Side-chain edits in a minibinder against a DUF1828 protein

A loop glycine, with no side chain to shield its backbone, sits among the strands and helices of this site on the DUF1828 domain-containing protein from Lentilactobacillus raoultii. Every structure and binding effect described here was computed, not measured.

Target sequence: MDSLKKSANEFNKNSFSFSNINQNDVRIDTPFYDRHNEAIVLYASEVNQKICLTDGGYILDDLEADGMLITQSREKLKILTEQLKAYSVKLNATTQELYIEIDIDSYPVKQNLLIQAMLFANDMFMLPK

Starting binder, 63 residues: GSILKFTVADVKVIIDEENGILVVRPLKRSAPDFEFNVRFGFFDLNSPEGREALRQILEAAAQ

Computed backbone of the complex, before any changes:
């Protein structure tokens, strides 16, 4: 059983990668995958001396590209926003970003919450159009 | 119109002036780090961050 714990811990340490994009943005490649079998990517962005985790607006843009227009349906938008509230994740109506404000102590938990929100929204592709 | 679209170094750029939106979209979704020092995604051009992203993109396109 100790070898199981060691294997799990090593996977967790090696499955996230971080890339500096500029002074204010870091790209985070995660070991989670969307419906296209492509990795979930996050950005940690500093704005006005606050740090936010954001999907950059990718999830809704991708859904729209495949014909799932969440923000143009009152019912679907309500489903999304109610579940986002459960994860403490926000939707920026201008940029369609899914985002959550963090500090260094809350970062690991908030990262998991944003990933959960992104996967939930990605899975909304299965809703009737 | 108020929408300008162009491609620079495997990145599609969309500038929607009417709605104040900049989109930086990779042609390949799994693309590595950006040449422009600008993250992928959507930016509000009415924000300082969005204006800086636009400046970086236009500077790179002029290269």
């Amino acid at each position: 059983m100790d070898s199981l714990k060691k294997s799990a811990n090593e996977f967790n340490k090696n499955s996230f990668s971080f890339s500096n994009i500029n002074q204010n943005d870091v790209r985070i490649d995660t070991p989670f995958y969307d419906r296209h079998n492509e990795a979930i990517v996050l950005y940690a962005s500093e704005v006005n001396q606050k740090i936010c985790l954001t999907d950059g607006g990718y999830i809704l843009d991708d859904l729209e590209a495949d014909g799932m227009l969440i923000t143009q349906s009152r019912e679907k938008l309500k489903i999304l926003t109610e579940q986002l509230k459960a994860y403490s994740v926000k939707l920026n109506a201008t940029t369609q970003e899914l985002y959550i404000e963090i500090d260094i102590d809350s970062y690991p938990v908030k990262q998991n919450l944003l990933i959960q929100a992104m996967l939930f929204a990605n899975d909304m592709f299965m809703l009737p159009k | 119109g108020s929408i300008l679209k162009f491609t620079v170094a495997d990145v599609k750029v969309i500038i929607d002036e009417e709605n104040g939106i900049l989109v930086v979209r990779p042609l390949k979704r799994s693309a590595p780090d950006f040449e422009f020092n600008v993250r992928f995604g959507f930016f509000d051009l009415n924000s300082p961050e969005g204006r800086e992203a636009l400046r970086q993109i236009l500077e790179a396109a002029a290269q």

That glycine, target G56, began with a backbone hydrogen bond to binder F42. Nearby, binder R25 formed a salt bridge with target D61, while the binder's loop residues reached target I21, N22, R27, Y43 and Y58. Edits below always refer to the binder.

When the first trial introduced F43M into the starting design, predicted binding declined sharply. F43, in strand 4, had only grazed target T95, yet the methionine variant could not be placed reliably on the target. The ring may have supported the binder's own structure.

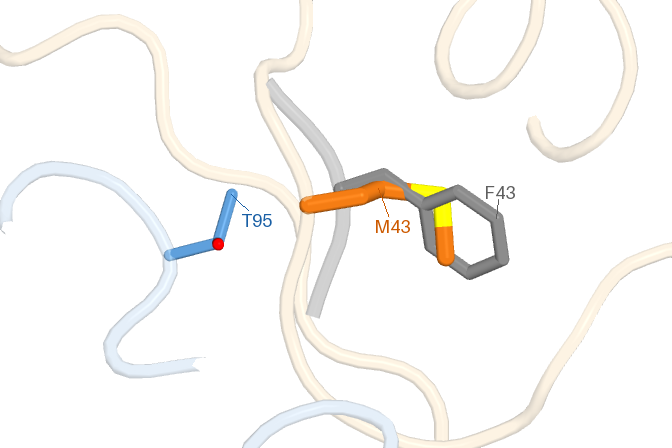
F43M overlaid on the earlier pose near target T95, with the old side chain gray, the new one orange and target residues blue. Throughout, dashed lines are the polar contacts of just the one model drawn; the discussion ignores those that don't recur across predictions.

Given A31Q, predicted binding rose. This loop position kept its backbone hydrogen bond to target R27, and the contact changes came at binder R29. That arginine gave up its salt bridge to target D34, its packing against E38 and its hydrogen bond to Y58, gaining a backbone hydrogen bond to R27 and contact with V41. Glutamine probably acted indirectly by resettling the loop. A31Q was carried forward.

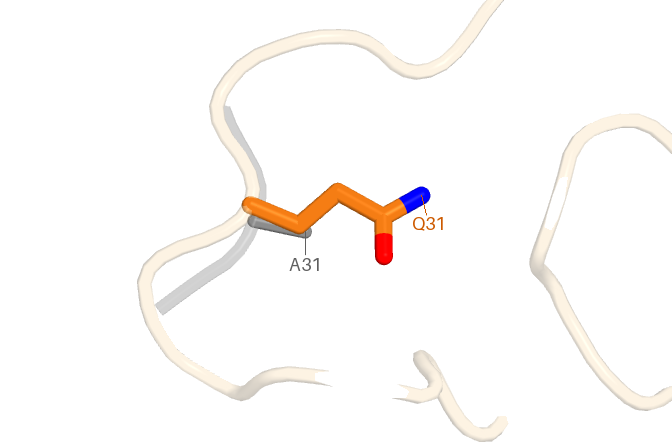
A31Q, with no target residue close enough to draw.

N37I was expected to lower affinity greatly relative to the new best design so far. The loop asparagine had a backbone hydrogen bond to target N22, and isoleucine left no dependable pose. A branched, nonpolar side chain may have disfavored the loop shape behind that bond.

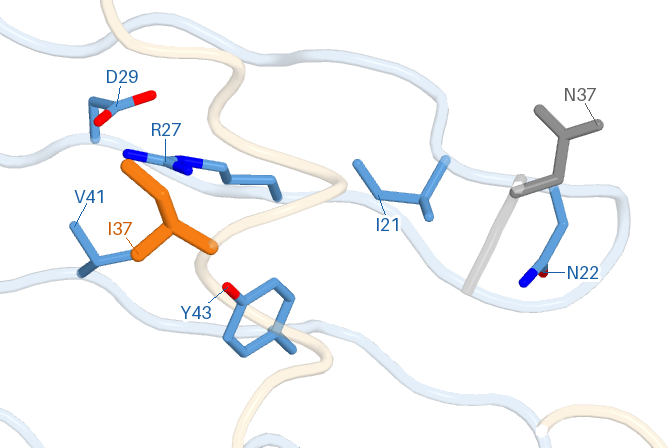
N37I overlaid on the earlier pose, near target I21, N22, R27 and Y43.

Taken on its own, V38M appeared to disfavor binding strongly in the prediction. This loop valine had only brushed target I21 and N22, and the longer methionine left the binder's position uncertain. Such light contacts did not explain the loss.

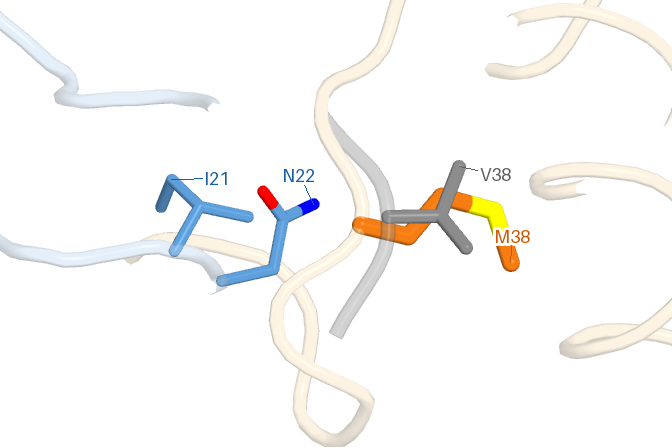
V38M overlaid on the earlier pose, beside target I21 and N22.

With F42R in strand 4, modelled binding fell steeply. Phenylalanine had rested against target G57, D61, T95 and Q96. Arginine kept the G56 backbone bond, still touched T95 and Q96, and formed a salt bridge with D61. However, the G57 contact went, the pose shifted, and binder R29 lost target V41. The new charge pair apparently could not replace a nonpolar fit.

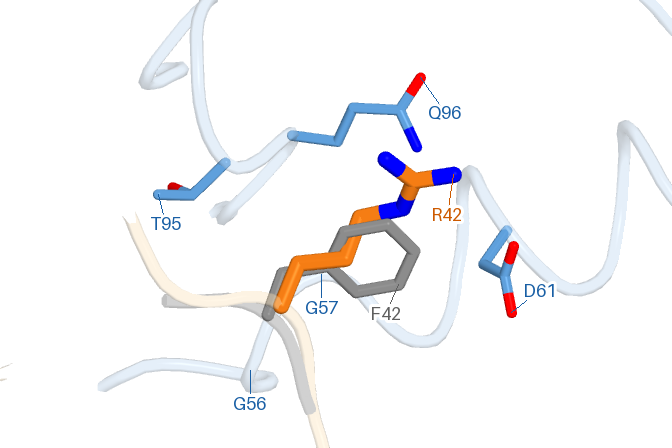
F42R among target G56, G57, D61, T95 and Q96.

Predicted binding dropped heavily given D44Q. The strand 4 aspartate had lain against target T94, whereas glutamine produced no trustworthy placement. The short length, the charge or both may have mattered.

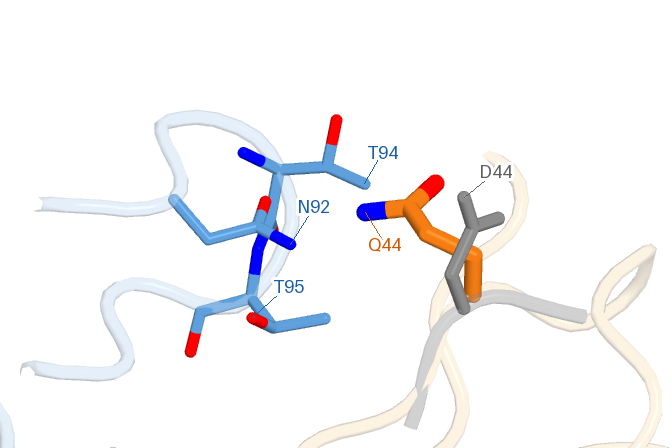
D44Q overlaid on the earlier pose, near target N92, T94 and T95.

F42Y was expected to weaken affinity severely. Adding only a hydroxyl to the ring that met target G57, D61, T95 and Q96 left no reliable complex. That spot may have lacked room or a partner for the polar tip.

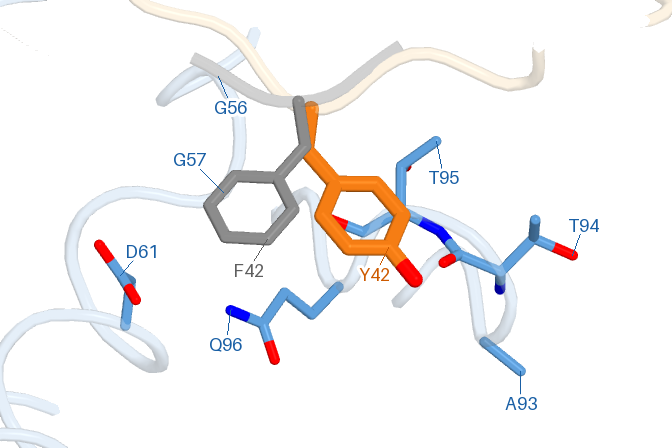
F42Y overlaid on the earlier pose, near target G56, G57, D61, T95 and Q96.

By itself, R29D appeared highly unfavorable for modelled binding. The loop arginine had lain along target V41 and Y58 while making a backbone bond to R27, and the aspartate variant had no settled pose. Aspartate lacked that reach and probably brought a negative charge near target E38 and D55.

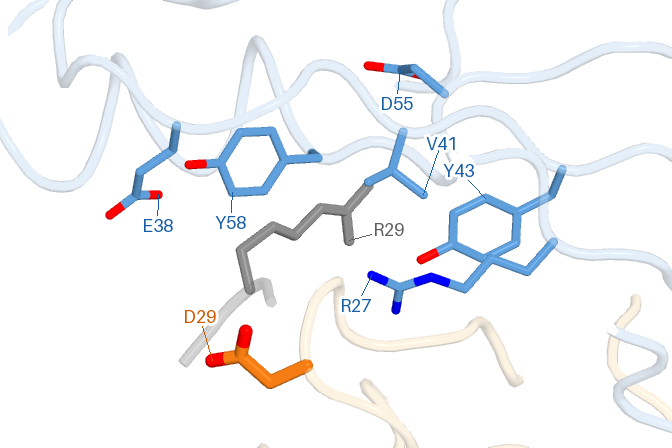
R29D with target R27, E38, V41, D55 and Y58.

When R39S was introduced, predicted binding declined sharply. R39, also in a loop, had leaned on target Y43 and formed a salt bridge with E97. Serine gave no dependable placement, plausibly because it offered neither the length nor the charge.

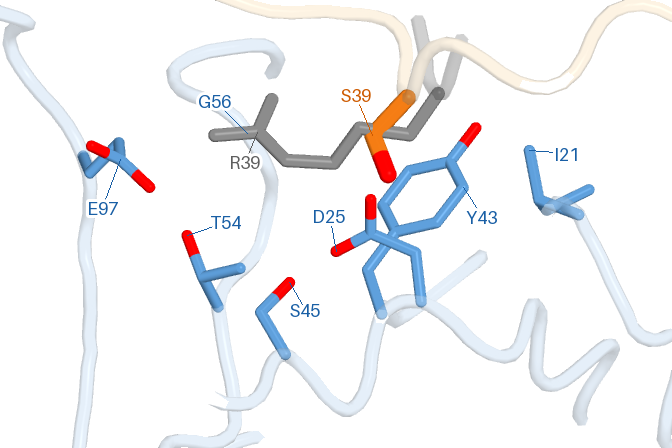
R39S overlaid on the earlier pose, near target Y43, S45, T54 and E97.

Given R39L, computed binding also dropped far below the best design so far, again without a reliable pose. Leucine could in principle have covered target Y43 but could not pair with E97, suggesting that nonpolar bulk was not enough.

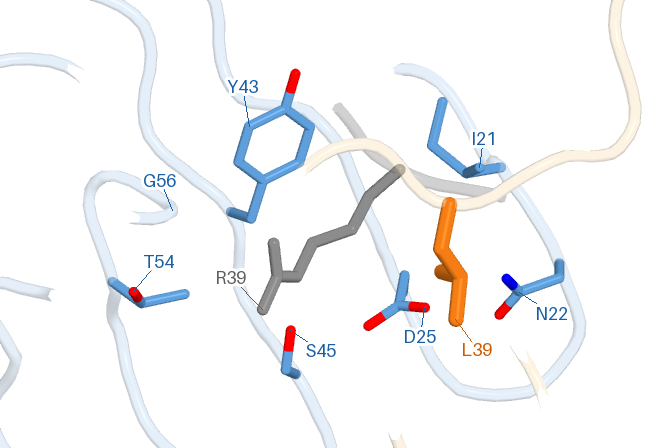
R39L overlaid on the earlier pose, near target I21, Y43, S45 and T54.

F40V was expected to cost a great deal of affinity. The loop phenylalanine had only skimmed target R27, Y43 and G56, yet valine left the docking unresolved. The large ring may have braced the loop, though the contacts could not show this.

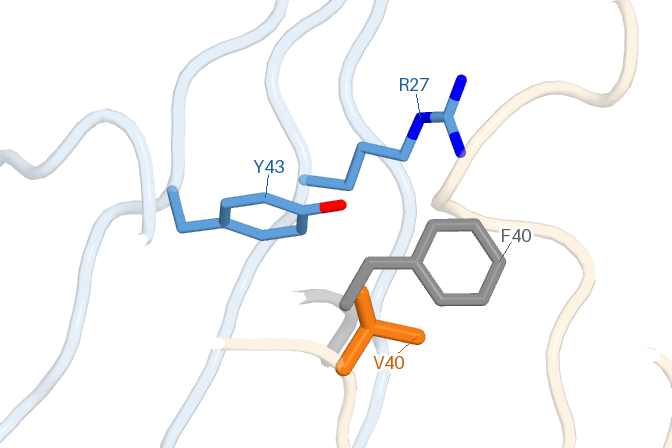
F40V overlaid on the earlier pose, near target R27 and Y43.

Taken on its own, F42I appeared to favor binding in the prediction. Isoleucine kept the G56 backbone bond and the packing with target D61 and T95, but let go of G57 and Q96. Elsewhere, binder F34 gained target S19, and binder I21 lost target T94. A compact, beta-branched side chain suits a strand and may have seated the binder better. F42I joined A31Q in the best design so far.

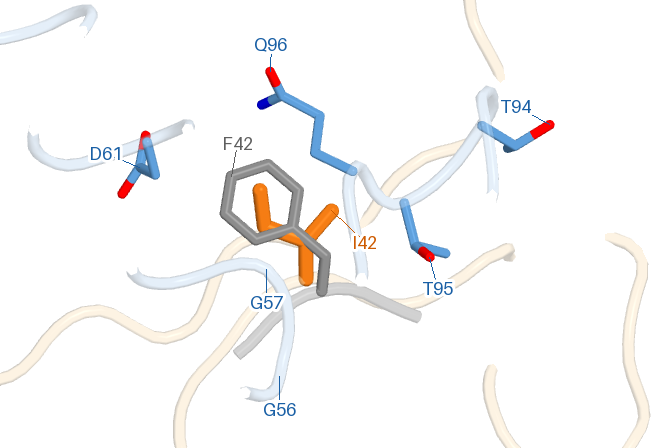
F42I among target G56, G57, D61, T95 and Q96.

When R39E was introduced into that design, predicted binding fell steeply. The contacts with target Y43 and E97 gave way to an uncertain pose. Glutamate would be expected to repel E97, and like serine and leucine it removed the positive charge.

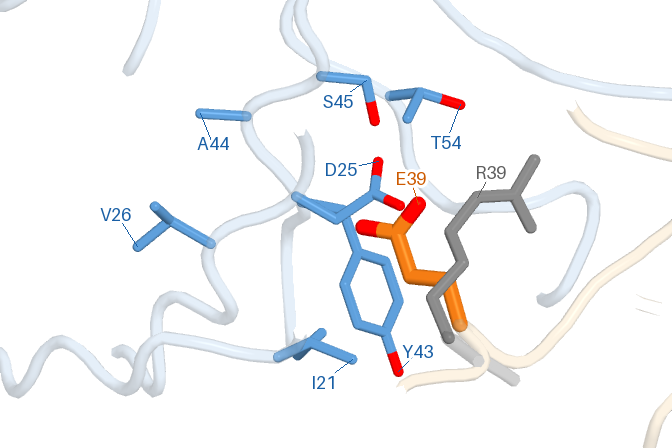
R39E overlaid on the earlier pose, near target D25, Y43, S45 and T54.

Modelled binding dropped markedly given F43W. Where phenylalanine had grazed target T95, tryptophan made no lasting target contact, and binder F34 lost target S19. Together with the methionine result, this suggested a need for phenylalanine's particular shape, perhaps within the binder itself.

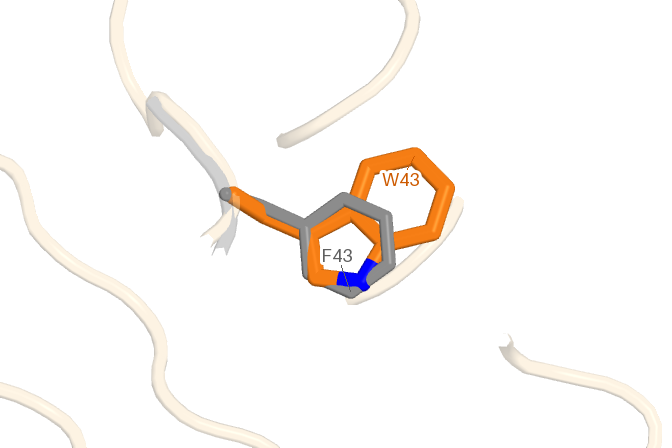
F43W with the old binder overlaid on the new pose and no target residue close enough to draw.

R39L, now tried alongside isoleucine at position 42, was again expected to lower affinity greatly. No credible pose replaced the one in which arginine met target Y43 and E97, so the preference seemed to hold in both backgrounds.

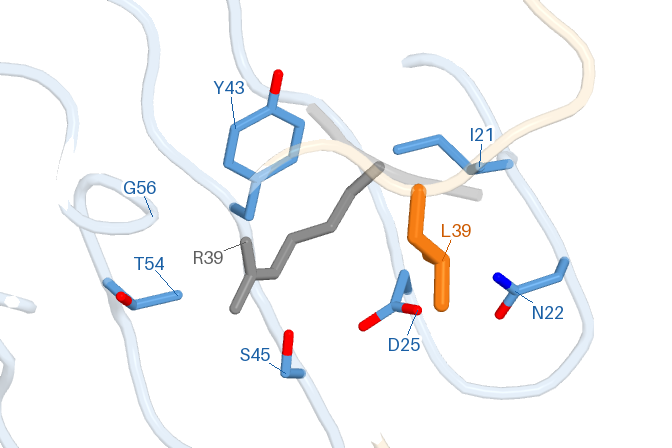
R39L overlaid on the preceding design's pose, near target I21, Y43, S45 and T54.

On its own, E49P appeared to disfavor predicted binding, plainly but less drastically. Both glutamate and proline touched target V47 from helix 1, so the contacts did not explain it. Proline may have strained the local backbone, or the lost charge may have mattered.

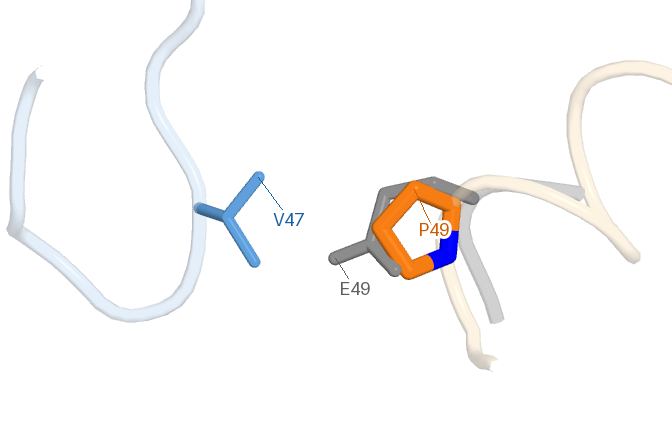
E49P beside target V47.

With R29I in place, computed binding declined sharply. The backbone bond to target R27 survived, but the packing against V41 and Y58 vanished and the binder took a different pose. As with aspartate, a shorter side chain without a positive charge seemed unable to stand in for arginine.

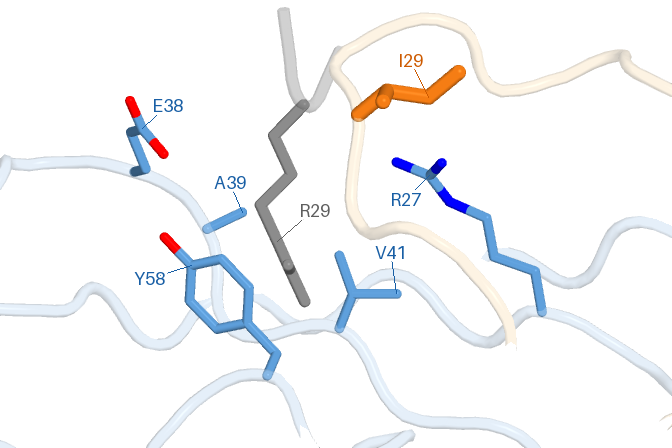
R29I with target R27, E38, A39, V41 and Y58.

Given I42L, predicted binding dropped heavily. Isoleucine had held the G56 backbone bond and touched target D61 and T95, while its isomer yielded no reliable pose. Since phenylalanine had also been tolerated, neither hydrophobicity nor beta-branching alone explained this position, and exact shape probably counted.

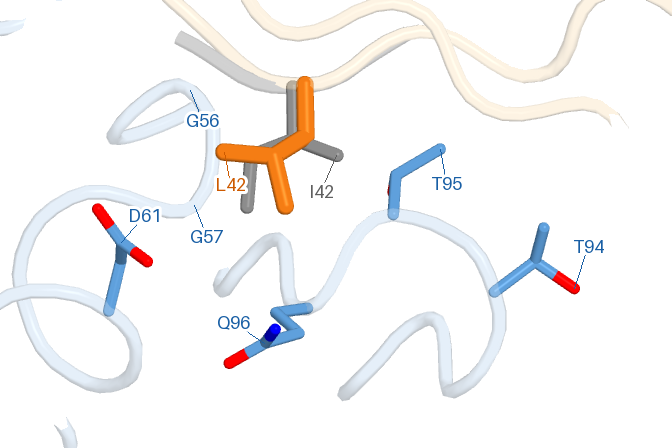
I42L overlaid on the earlier pose, near target G56, D61, T95 and Q96.

The best design overall was A31Q+F42I, predicted to bind far better than the start and with a confidently modelled interface.

Final sequence: GSILKFTVADVKVIIDEENGILVVRPLKRSQPDFEFNVRFGIFDLNSPEGREALRQILEAAAQ

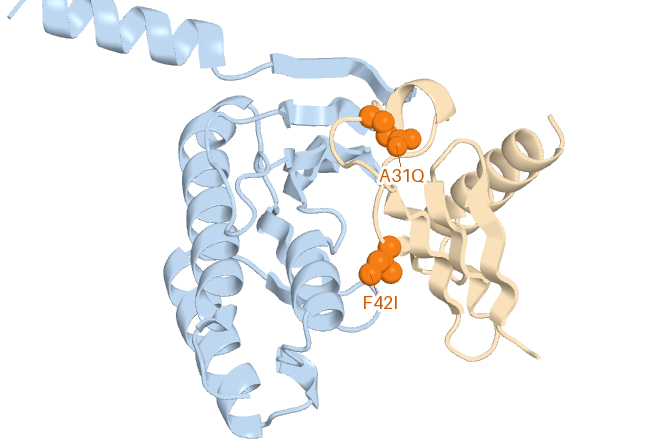
The final complex, with the target pale blue, the binder pale orange and the side chains that differ from the start as orange spheres.

For this target, the predictions favored a binder strand hydrogen-bonded to the backbone of target G56, with a closely fitting nonpolar side chain at binder position 42 against target D61 and T95. Isoleucine did best there, ahead of phenylalanine. They also favored long, positive side chains at binder R39, for target Y43 and E97, and at binder R29, for target V41 and Y58. Glutamine was preferred to alanine at binder position 31, and the short, polar N37 and D44 were best kept beside target N22 and T94.

The final model also paired binder R25 with target D61, binder D33 with target I21, R27 and Y43, and binder F34 with target S19 and I21, although those binder positions were never edited. The predictions argued against leucine, tyrosine or arginine at binder position 42, against shortening or reversing the charge of R29 and R39, and against proline at 49. They also warned against treating binder V38, F40 and F43 as free positions just because they made so little contact with the target.